The target is a bacterial 3-oxoacyl-ACP reductase.

Target sequence: MTIRYDNRVAVITGAGSGLGRSHALFLASRGAKVVVNDLGGAVDGSGASTSAGEKVVAEIKAAGGEAVANADSVATPEGAARIIQSAIDNYGRIDILINNAGLNSNLKCIT

Starting nanobody, numbered sequentially along the chain: EVQLVESGGGVVQPGGSLRLSCVASRITLSGRFIAWYRQTPGNQRDWLATIIPGDYTFYADSVKGRFTVSRDNAKNTVYLQMNSLRPEDTALYYCRDLGGNYWGQGTLVTVSS

Backbone model:
Amino acid sequence: MTIRYDNRVAVITGAGSGLGRSHALFLASRGAKVVVNDLGGAVDGSGASTSAGEKVVAEIKAAGGEAVANADSVATPEGAARIIQSAIDNYGRIDILINNAGLNSNLKCIT
Amino acid sequence: EVQLVESGGGVVQPGGSLRLSCVASRITLSGRFIAWYRQTPGNQRDWLATIIPGDYTFYADSVKGRFTVSRDNAKNTVYLQMNSLRPEDTALYYCRDLGGNYWGQGTLVTVSS
């Protein structure tokens, strides 16, 4: 049986590597639109670098999914607000939050 | 087990106001991302508003300027103040803890003359 997330919008913090990346790829493969939040999102001045979050977004898009990268910090209310705003600006809603990067007390995996 | 209970729904005339409440048990709402949704028969639930830690708030365009979400941490309660209600606001209203995927049972709002 395949669980689907069509028309759901997910925010995943710490999504550029590890478990967060796995969650982002999984949810996108099941039809969710994903905000891939990771602090390493800035492109450096070397002219060749792609952030960890942007790489995950590229993987999702290559597989036919939808995603955007975001580099705001979930460690402050102001950063968390900008992350939520990104989901609303890009996809018009929010349905799933996986806080993998620093605001303890949230689930680390989907249920 | 975690429970979210909505209340405050009812029948109101167009242009009227209602305040919905979402009371939580077995979780503390102060550090959580809490959202309101509504549903009409045959349709998916529409996102309306979200409040997050630091009391930042976000609204769908359809309700911006008319609805206000707020939180009272001492009462472990989130509110949705709905003003200037219209017939198209008639729906079953839900609160939800986004991080824990917990839903309430809903409270019905009917806007009709």

All structures and binding effects described here are computed predictions, not measurements.

## Variant 1: position 50

After Thr50→Trp, does the binder bind the target more or less avidly?

Prediction: Far less avidly, it seems. Thr50, in the binder's CDR2, only grazes target Ile94, and with tryptophan no reliable binding pose emerges. The large indole ring probably lacks room here. The starting design remains the incumbent, the best so far.

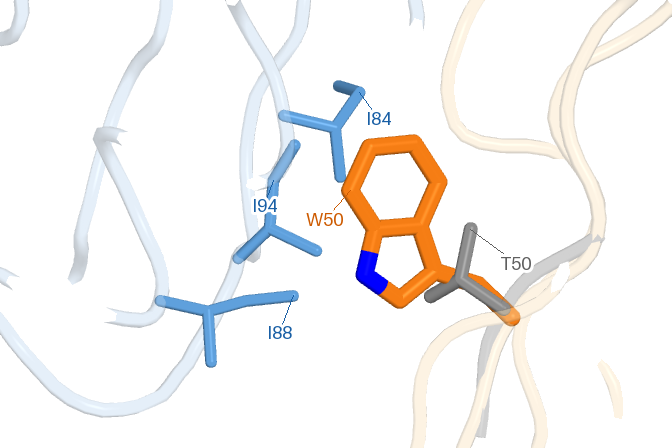
Thr50→Trp overlaid on the earlier pose near target Ile84, Ile88 and Ile94, with the old side chain gray, the new one orange and target residues blue. Throughout, dashed lines are the polar contacts of just the one model drawn; the description keeps to bonds found in a majority of the models.

## Variant 2: position 33

What is the expected binding outcome of Phe33→Tyr in CDR1?

Prediction: Probably improved binding. Phenylalanine rests against target Ala80, Ile84, Leu97 and Leu103. Tyrosine holds on to Ile84 and Leu97, while binder Trp47 picks up target Gly92. The ring still suits this nonpolar patch, but the contacts do not explain why adding a hydroxyl helps. This variant becomes the incumbent.

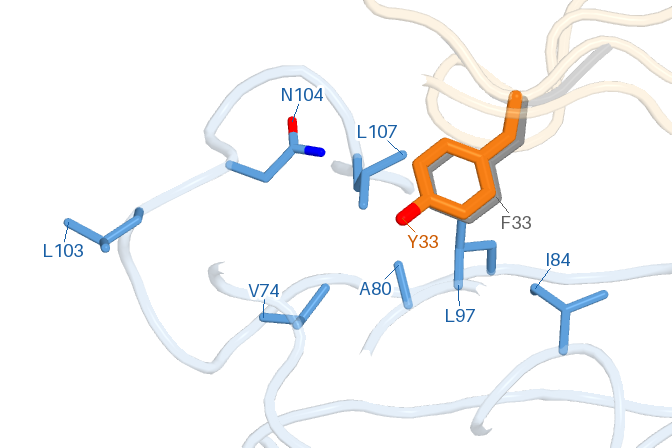
Phe33→Tyr with target Ala80, Ile84, Leu97 and Leu103.

## Variant 3: position 31

Does Gly31→Ser weaken or strengthen binding to the target?

Prediction: Neither; it's about steady. This CDR1 position makes no lasting target contact with either residue. A backbone hydrogen bond appears between binder Leu98 and target Leu97, without evident benefit. The incumbent keeps glycine.

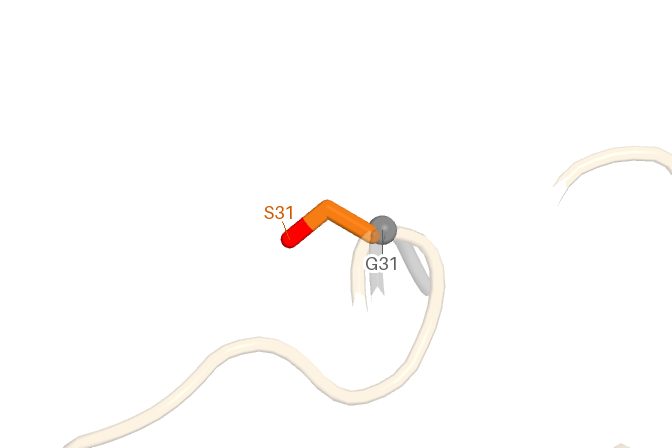
Gly31→Ser, with no target residue near enough to draw.

## Variant 4: position 56

With Tyr56→Arg, is binding more or less avid?

Prediction: Much less avid, it seems. Tyr56 in CDR2 lies against Pro77, Glu78 and Ala81 of a target helix. Arginine could in principle pair with Glu78, yet the complex cannot be modelled with confidence. A flat ring likely covers this surface better than a flexible, charged chain. Tyr56 stays.

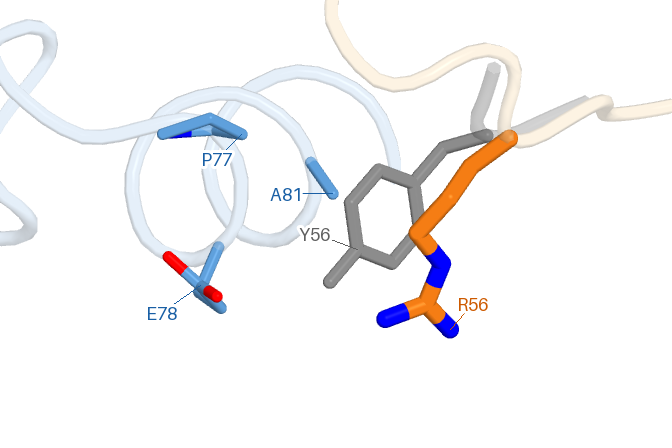
Tyr56→Arg overlaid on the earlier pose, with target Pro77, Glu78 and Ala81.

## Variant 5: position 54

What should we expect of Gly54→Leu in CDR2?

Prediction: Probably greatly diminished binding. Glycine just brushes target Pro77. Leucine packs against it, but binder Ile52 loses its contact with target Ile84. A side chain here may shift the loop, buying a contact at the edge at the cost of a central one. Gly54 stays.

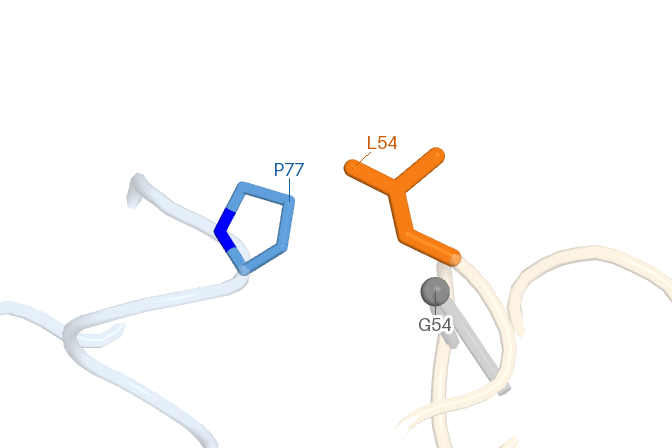
Gly54→Leu beside target Pro77.

## Variant 6: position 99

Does Gly99→Asp in CDR3 weaken or strengthen binding?

Prediction: It weakens it sharply. Gly99 lightly touches target Leu97 and Leu107, and aspartate leaves no credible pose. Pressing a carboxylate against leucines would strip away its water without offering a partner, and the loop may also need glycine's flexibility. The incumbent stands.

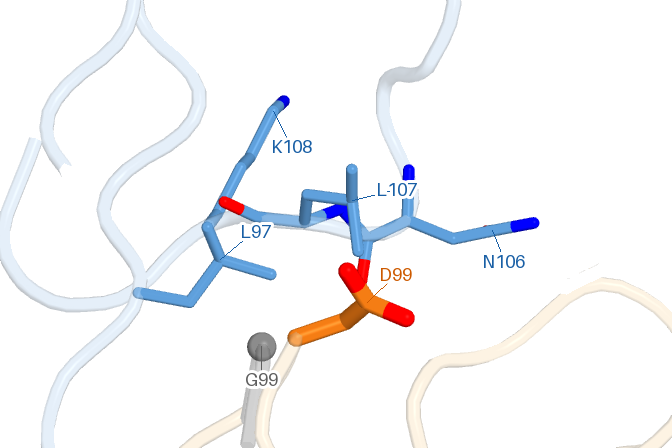
Gly99→Asp overlaid on the earlier pose, with target Leu97, Asn106, Leu107 and Lys108.

## Variant 7: position 33

After Tyr33→Val, does the binder hold the target more or less avidly?

Prediction: Far less avidly, it seems. Tyrosine touches both Ile84 in the target's helix and Leu97 in its strand. Valine keeps Leu97 and meets Leu107, but lets go of Ile84. It is nonpolar, yet apparently too short to bridge helix and strand. Tyr33 stays.

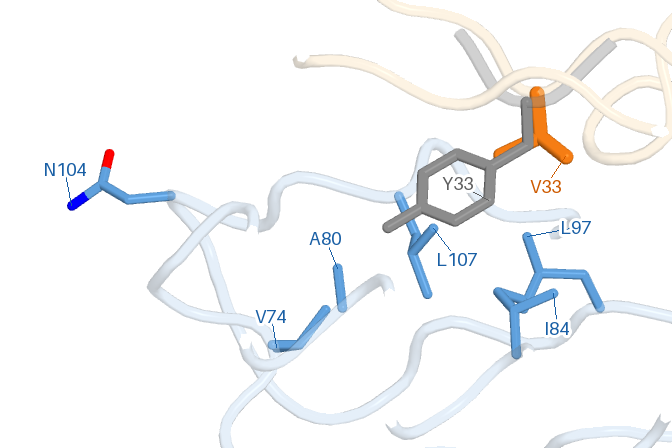
Tyr33→Val with target Ile84, Leu97 and Leu107.

## Variant 8: positions 33, 53 and 58

What is the expected outcome of combining Tyr33→Asn, Pro53→Leu and Phe58→Ser?

Prediction: Probably much poorer binding, with no dependable pose. In the incumbent, Tyr33 covers target Ile84 and Leu97, Pro53 grazes Pro77, and Phe58 in CDR2 runs along Ala81, Ile84, Gln85 and Ile88. Trading both rings for small polar groups plausibly uncovers the nonpolar face around Ile84, though the blame cannot be apportioned. None of these is kept.

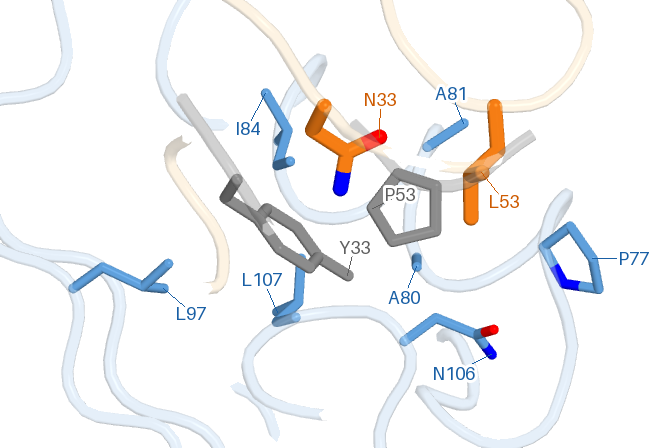
Tyr33→Asn and Pro53→Leu with target Pro77, Ala80, Ile84 and Leu97.

## Variant 9: position 98

Does Leu98→Asp in CDR3 weaken or strengthen binding?

Prediction: It weakens it greatly. Leu98 nestles against target Ile94, Asp95 and Leu97, whereas the aspartate version finds no convincing placement. It puts a negative charge beside both nonpolar side chains and the like-charged Asp95, which is probably doubly costly. Leu98 stays.

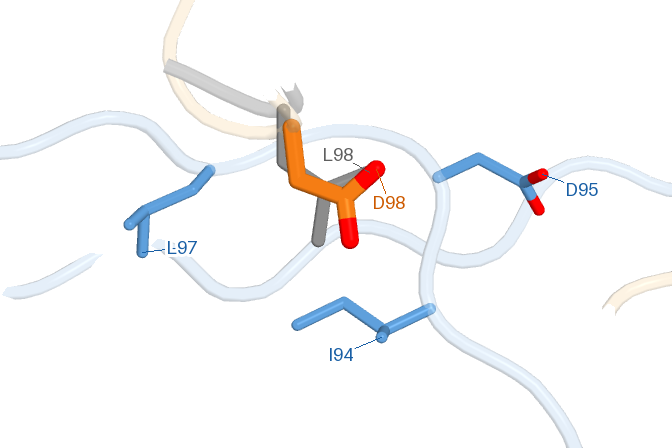
Leu98→Asp with target Ile94, Asp95 and Leu97.

## Variant 10: positions 56, 58 and 99

After Tyr56→His, Phe58→Leu and Gly99→Ser, is binding more or less avid?

Prediction: Much less avid, it seems, and the pose becomes uncertain. The original rings line the target helix from Pro77 to Ile88, and their smaller replacements likely cover less of it. Serine also adds a polar group near target Leu97 and Leu107. These effects cannot be separated, and the incumbent stands.

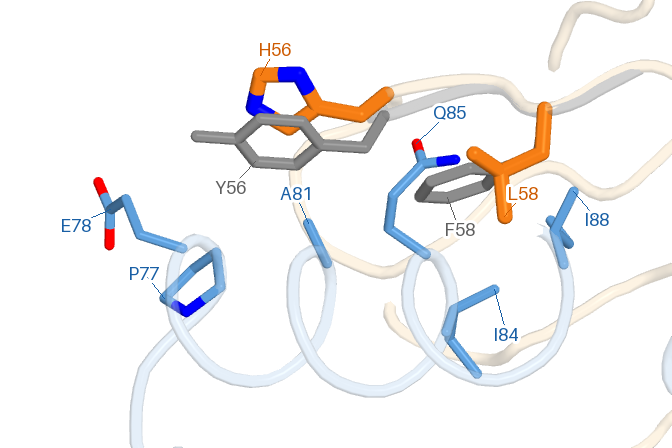
Phe58→Leu and Tyr56→His overlaid on the earlier pose, with target Pro77, Glu78, Ala81, Ile84, Gln85 and Ile88.

## Variant 11: position 52

What is the expected binding outcome of Ile52→Trp in CDR2?

Prediction: Probably severely diminished binding. Ile52 fits against target Ala80, Ala81 and Ile84, where the small alanines allow a close approach to the helix. Tryptophan yields no trustworthy pose, suggesting that shape matters here as well as hydrophobicity. Ile52 stays.

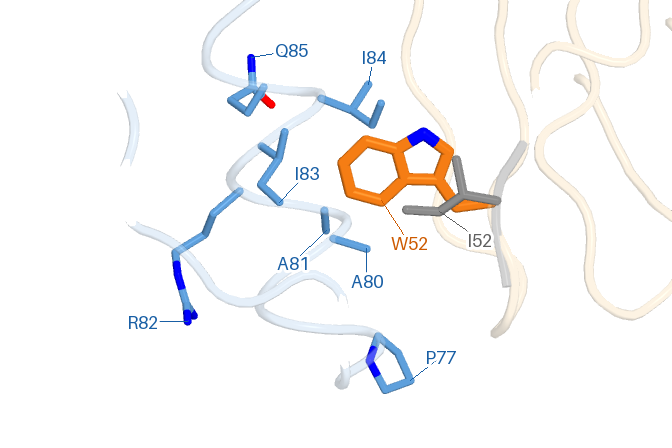
Ile52→Trp overlaid on the earlier pose, with target Ala80, Ala81 and Ile84.

## Variant 12: positions 52, 99 and 100

Do Ile52→Phe, Gly99→Ser and Gly100→Leu together weaken or strengthen binding?

Prediction: They weaken it greatly, leaving no reliable pose. Phenylalanine may fit poorly where isoleucine meets target Ala80, Ala81 and Ile84. Gly99 only skims the target and Gly100 has no stable contact, but replacing both could stiffen CDR3, so the cause stays open. The incumbent stands.

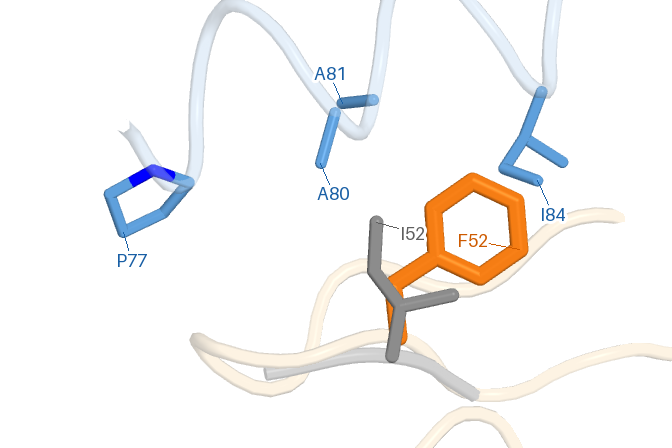
Ile52→Phe overlaid on the earlier pose, with target Pro77, Ala80, Ala81 and Ile84.

## Variant 13: positions 31, 53 and 101

After Gly31→Ser, Pro53→Tyr and Asn101→Gly, does the binder bind more or less avidly?

Prediction: More avidly, it seems. Where proline only brushed target Pro77, Tyr53 packs against Thr76, Pro77 and Ala80 and hydrogen-bonds to the backbone of Val74 and Thr76. A ring with a polar tip suits this junction of loop and helix, where backbone groups are within reach. Elsewhere, binder Leu98 gains a backbone hydrogen bond with target Leu97, and binder Trp47 loses target Gly92.

Positions 31 and 101 make no lasting contact before or after, and Gly31→Ser alone looked neutral. Tyr53 is thus the likeliest contributor, although it is not tested alone. All three substitutions pass into the new incumbent.

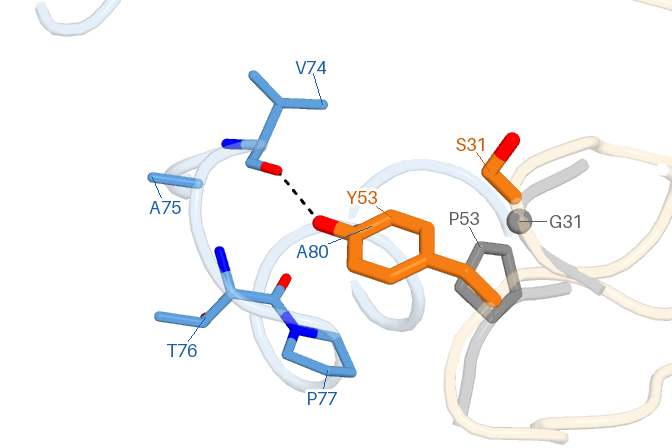
Pro53→Tyr and Gly31→Ser, with target Val74, Thr76, Pro77 and Ala80.

## Variant 14: positions 52, 54 and 56

What should we expect of Ile52→Leu, Gly54→Ala and Tyr56→Asn?

Prediction: Probably far weaker binding, with no credible pose. Leucine branches differently against target Ala80, Ala81 and Ile84, alanine adds a methyl near Pro77, and asparagine removes the ring from Pro77, Glu78 and Ala81. Any of these could unsettle CDR2 on the helix. None is kept.

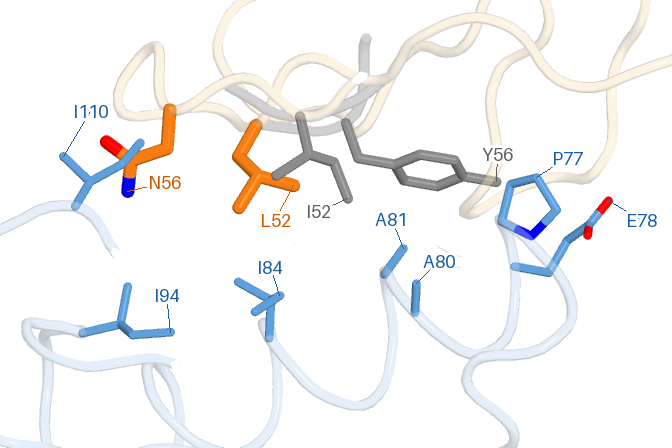
Ile52→Leu and Tyr56→Asn with target Pro77, Glu78, Ala80, Ala81 and Ile84.

## Variant 15: positions 52, 53 and 58

Do Ile52→Met, Tyr53→Phe and Phe58→Arg weaken or strengthen binding?

Prediction: They weaken it considerably. Met52 keeps target Ala81 and Ile84 but loses Ala80. Phe53, lacking the hydroxyl, makes no hydrogen bonds to Val74 or Thr76 and touches only Pro77 and Asn104. Arg58 hydrogen-bonds to Gln85 and still touches Ile88, but gives up Ala81 and Ile84. The new polar contact apparently cannot repay the combined losses. The incumbent stands.

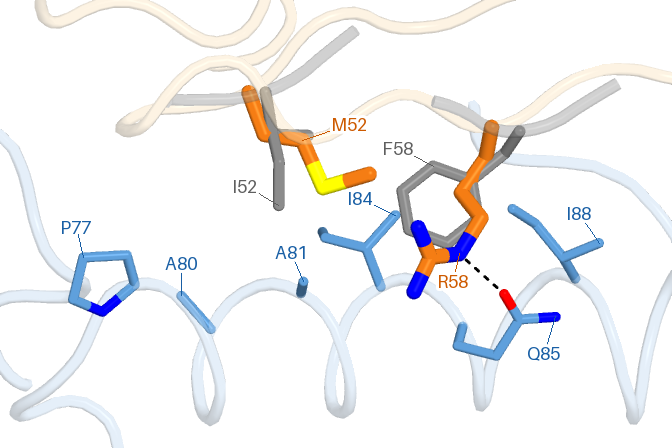
Phe58→Arg and Ile52→Met with target Ala80, Ala81, Ile84, Gln85 and Ile88.

## Variant 16: position 56

After Tyr56→Gln, is the target bound more or less avidly?

Prediction: Far less avidly, it seems. The ring's packing against target Pro77, Glu78 and Ala81 gives way to an uncertain pose. Neutral glutamine fares poorly just as charged arginine did, which points to the loss of tyrosine rather than to charge. Tyr56 stays.

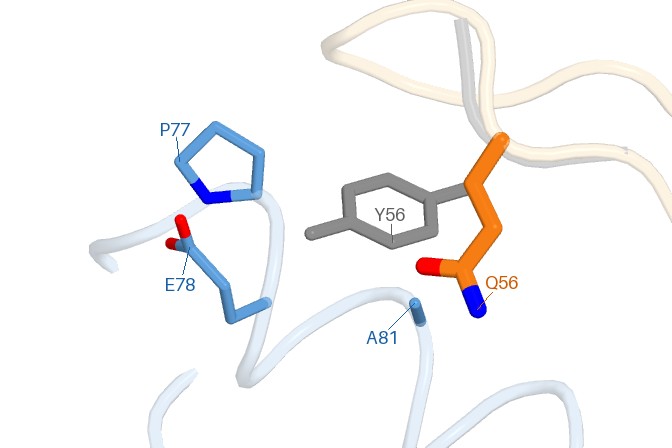
Tyr56→Gln overlaid on the earlier pose, with target Pro77, Glu78 and Ala81.

## Variant 17: positions 30, 33 and 53

What is the expected binding outcome of Ser30→Glu, Tyr33→Phe and Tyr53→Pro?

Prediction: Probably greatly diminished binding. Position 30 in CDR1 has no stable contact either way. Phe33 meets target Ala80, Ile84 and Leu97, just as Tyr33 does in this incumbent. Pro53 forfeits the hydrogen bonds to Val74 and Thr76 and merely grazes Pro77. That is the visible loss, but phenylalanine at 33 scored below tyrosine earlier and may share the blame. The incumbent stands.

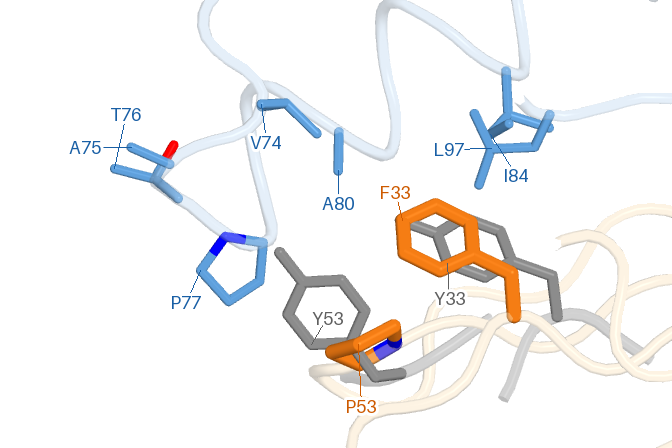
Tyr33→Phe and Tyr53→Pro with target Val74, Thr76, Pro77, Ala80, Ile84 and Leu97.

## Variant 18: position 33

With Tyr53 in the binder, does Tyr33→Val weaken or strengthen binding?

Prediction: It weakens it sharply. Tyr33 spans target Ala80, Ile84 and Leu97, and this time valine gives no dependable pose at all. The added contacts at position 53 apparently cannot stand in for this ring. Tyr33 stays.

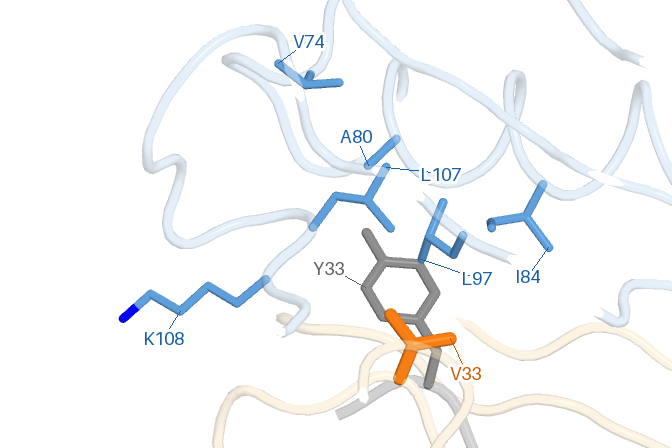
Tyr33→Val with target Ala80, Ile84, Leu97 and Leu107.

## What this target wants

The best design is variant 13, which differs from the start by Gly31→Ser, Phe33→Tyr, Pro53→Tyr and Asn101→Gly. Its predicted binding is far better than the starting design's, and its interface is modelled with moderate confidence.

Final sequence: EVQLVESGGGVVQPGGSLRLSCVASRITLSSRYIAWYRQTPGNQRDWLATIIYGDYTFYADSVKGRFTVSRDNAKNTVYLQMNSLRPEDTALYYCRDLGGGYWGQGTLVTVSS

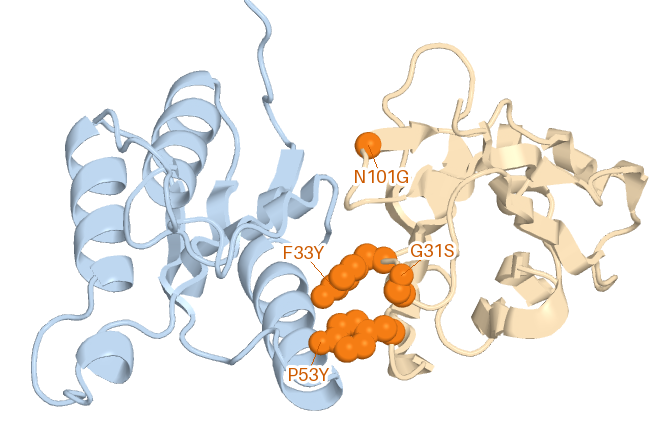
The final complex, with the target pale blue, the binder pale orange and side chains that differ from the start as orange spheres.

The predictions favor a close-fitting, largely aromatic cover over the target helix from Pro77 to Ile88. On the binder, that means Tyr33 bridging to target Leu97, compact Ile52 against Ala80, Ala81 and Ile84, and Tyr56 and Phe58 along the helix, though Phe58 is changed only in combinations. Position 53 appears to want a ring with a hydroxyl that reaches the backbone of target Val74 and Thr76, and position 98 a nonpolar side chain beside Ile94 and Leu97.

Binder Tyr37, Arg45 and Arg96 form hydrogen bonds with target Ile94, Arg93 and Asp95 respectively, and Trp47 packs against Ile88, Arg93 and Ile94. These persist from the start, but no variant tests them.

The predictions disfavor bulky rings at binder positions 50 and 52, leucine in place of Gly54, aspartate at 98 or 99, and giving up the ring at 33 or 56.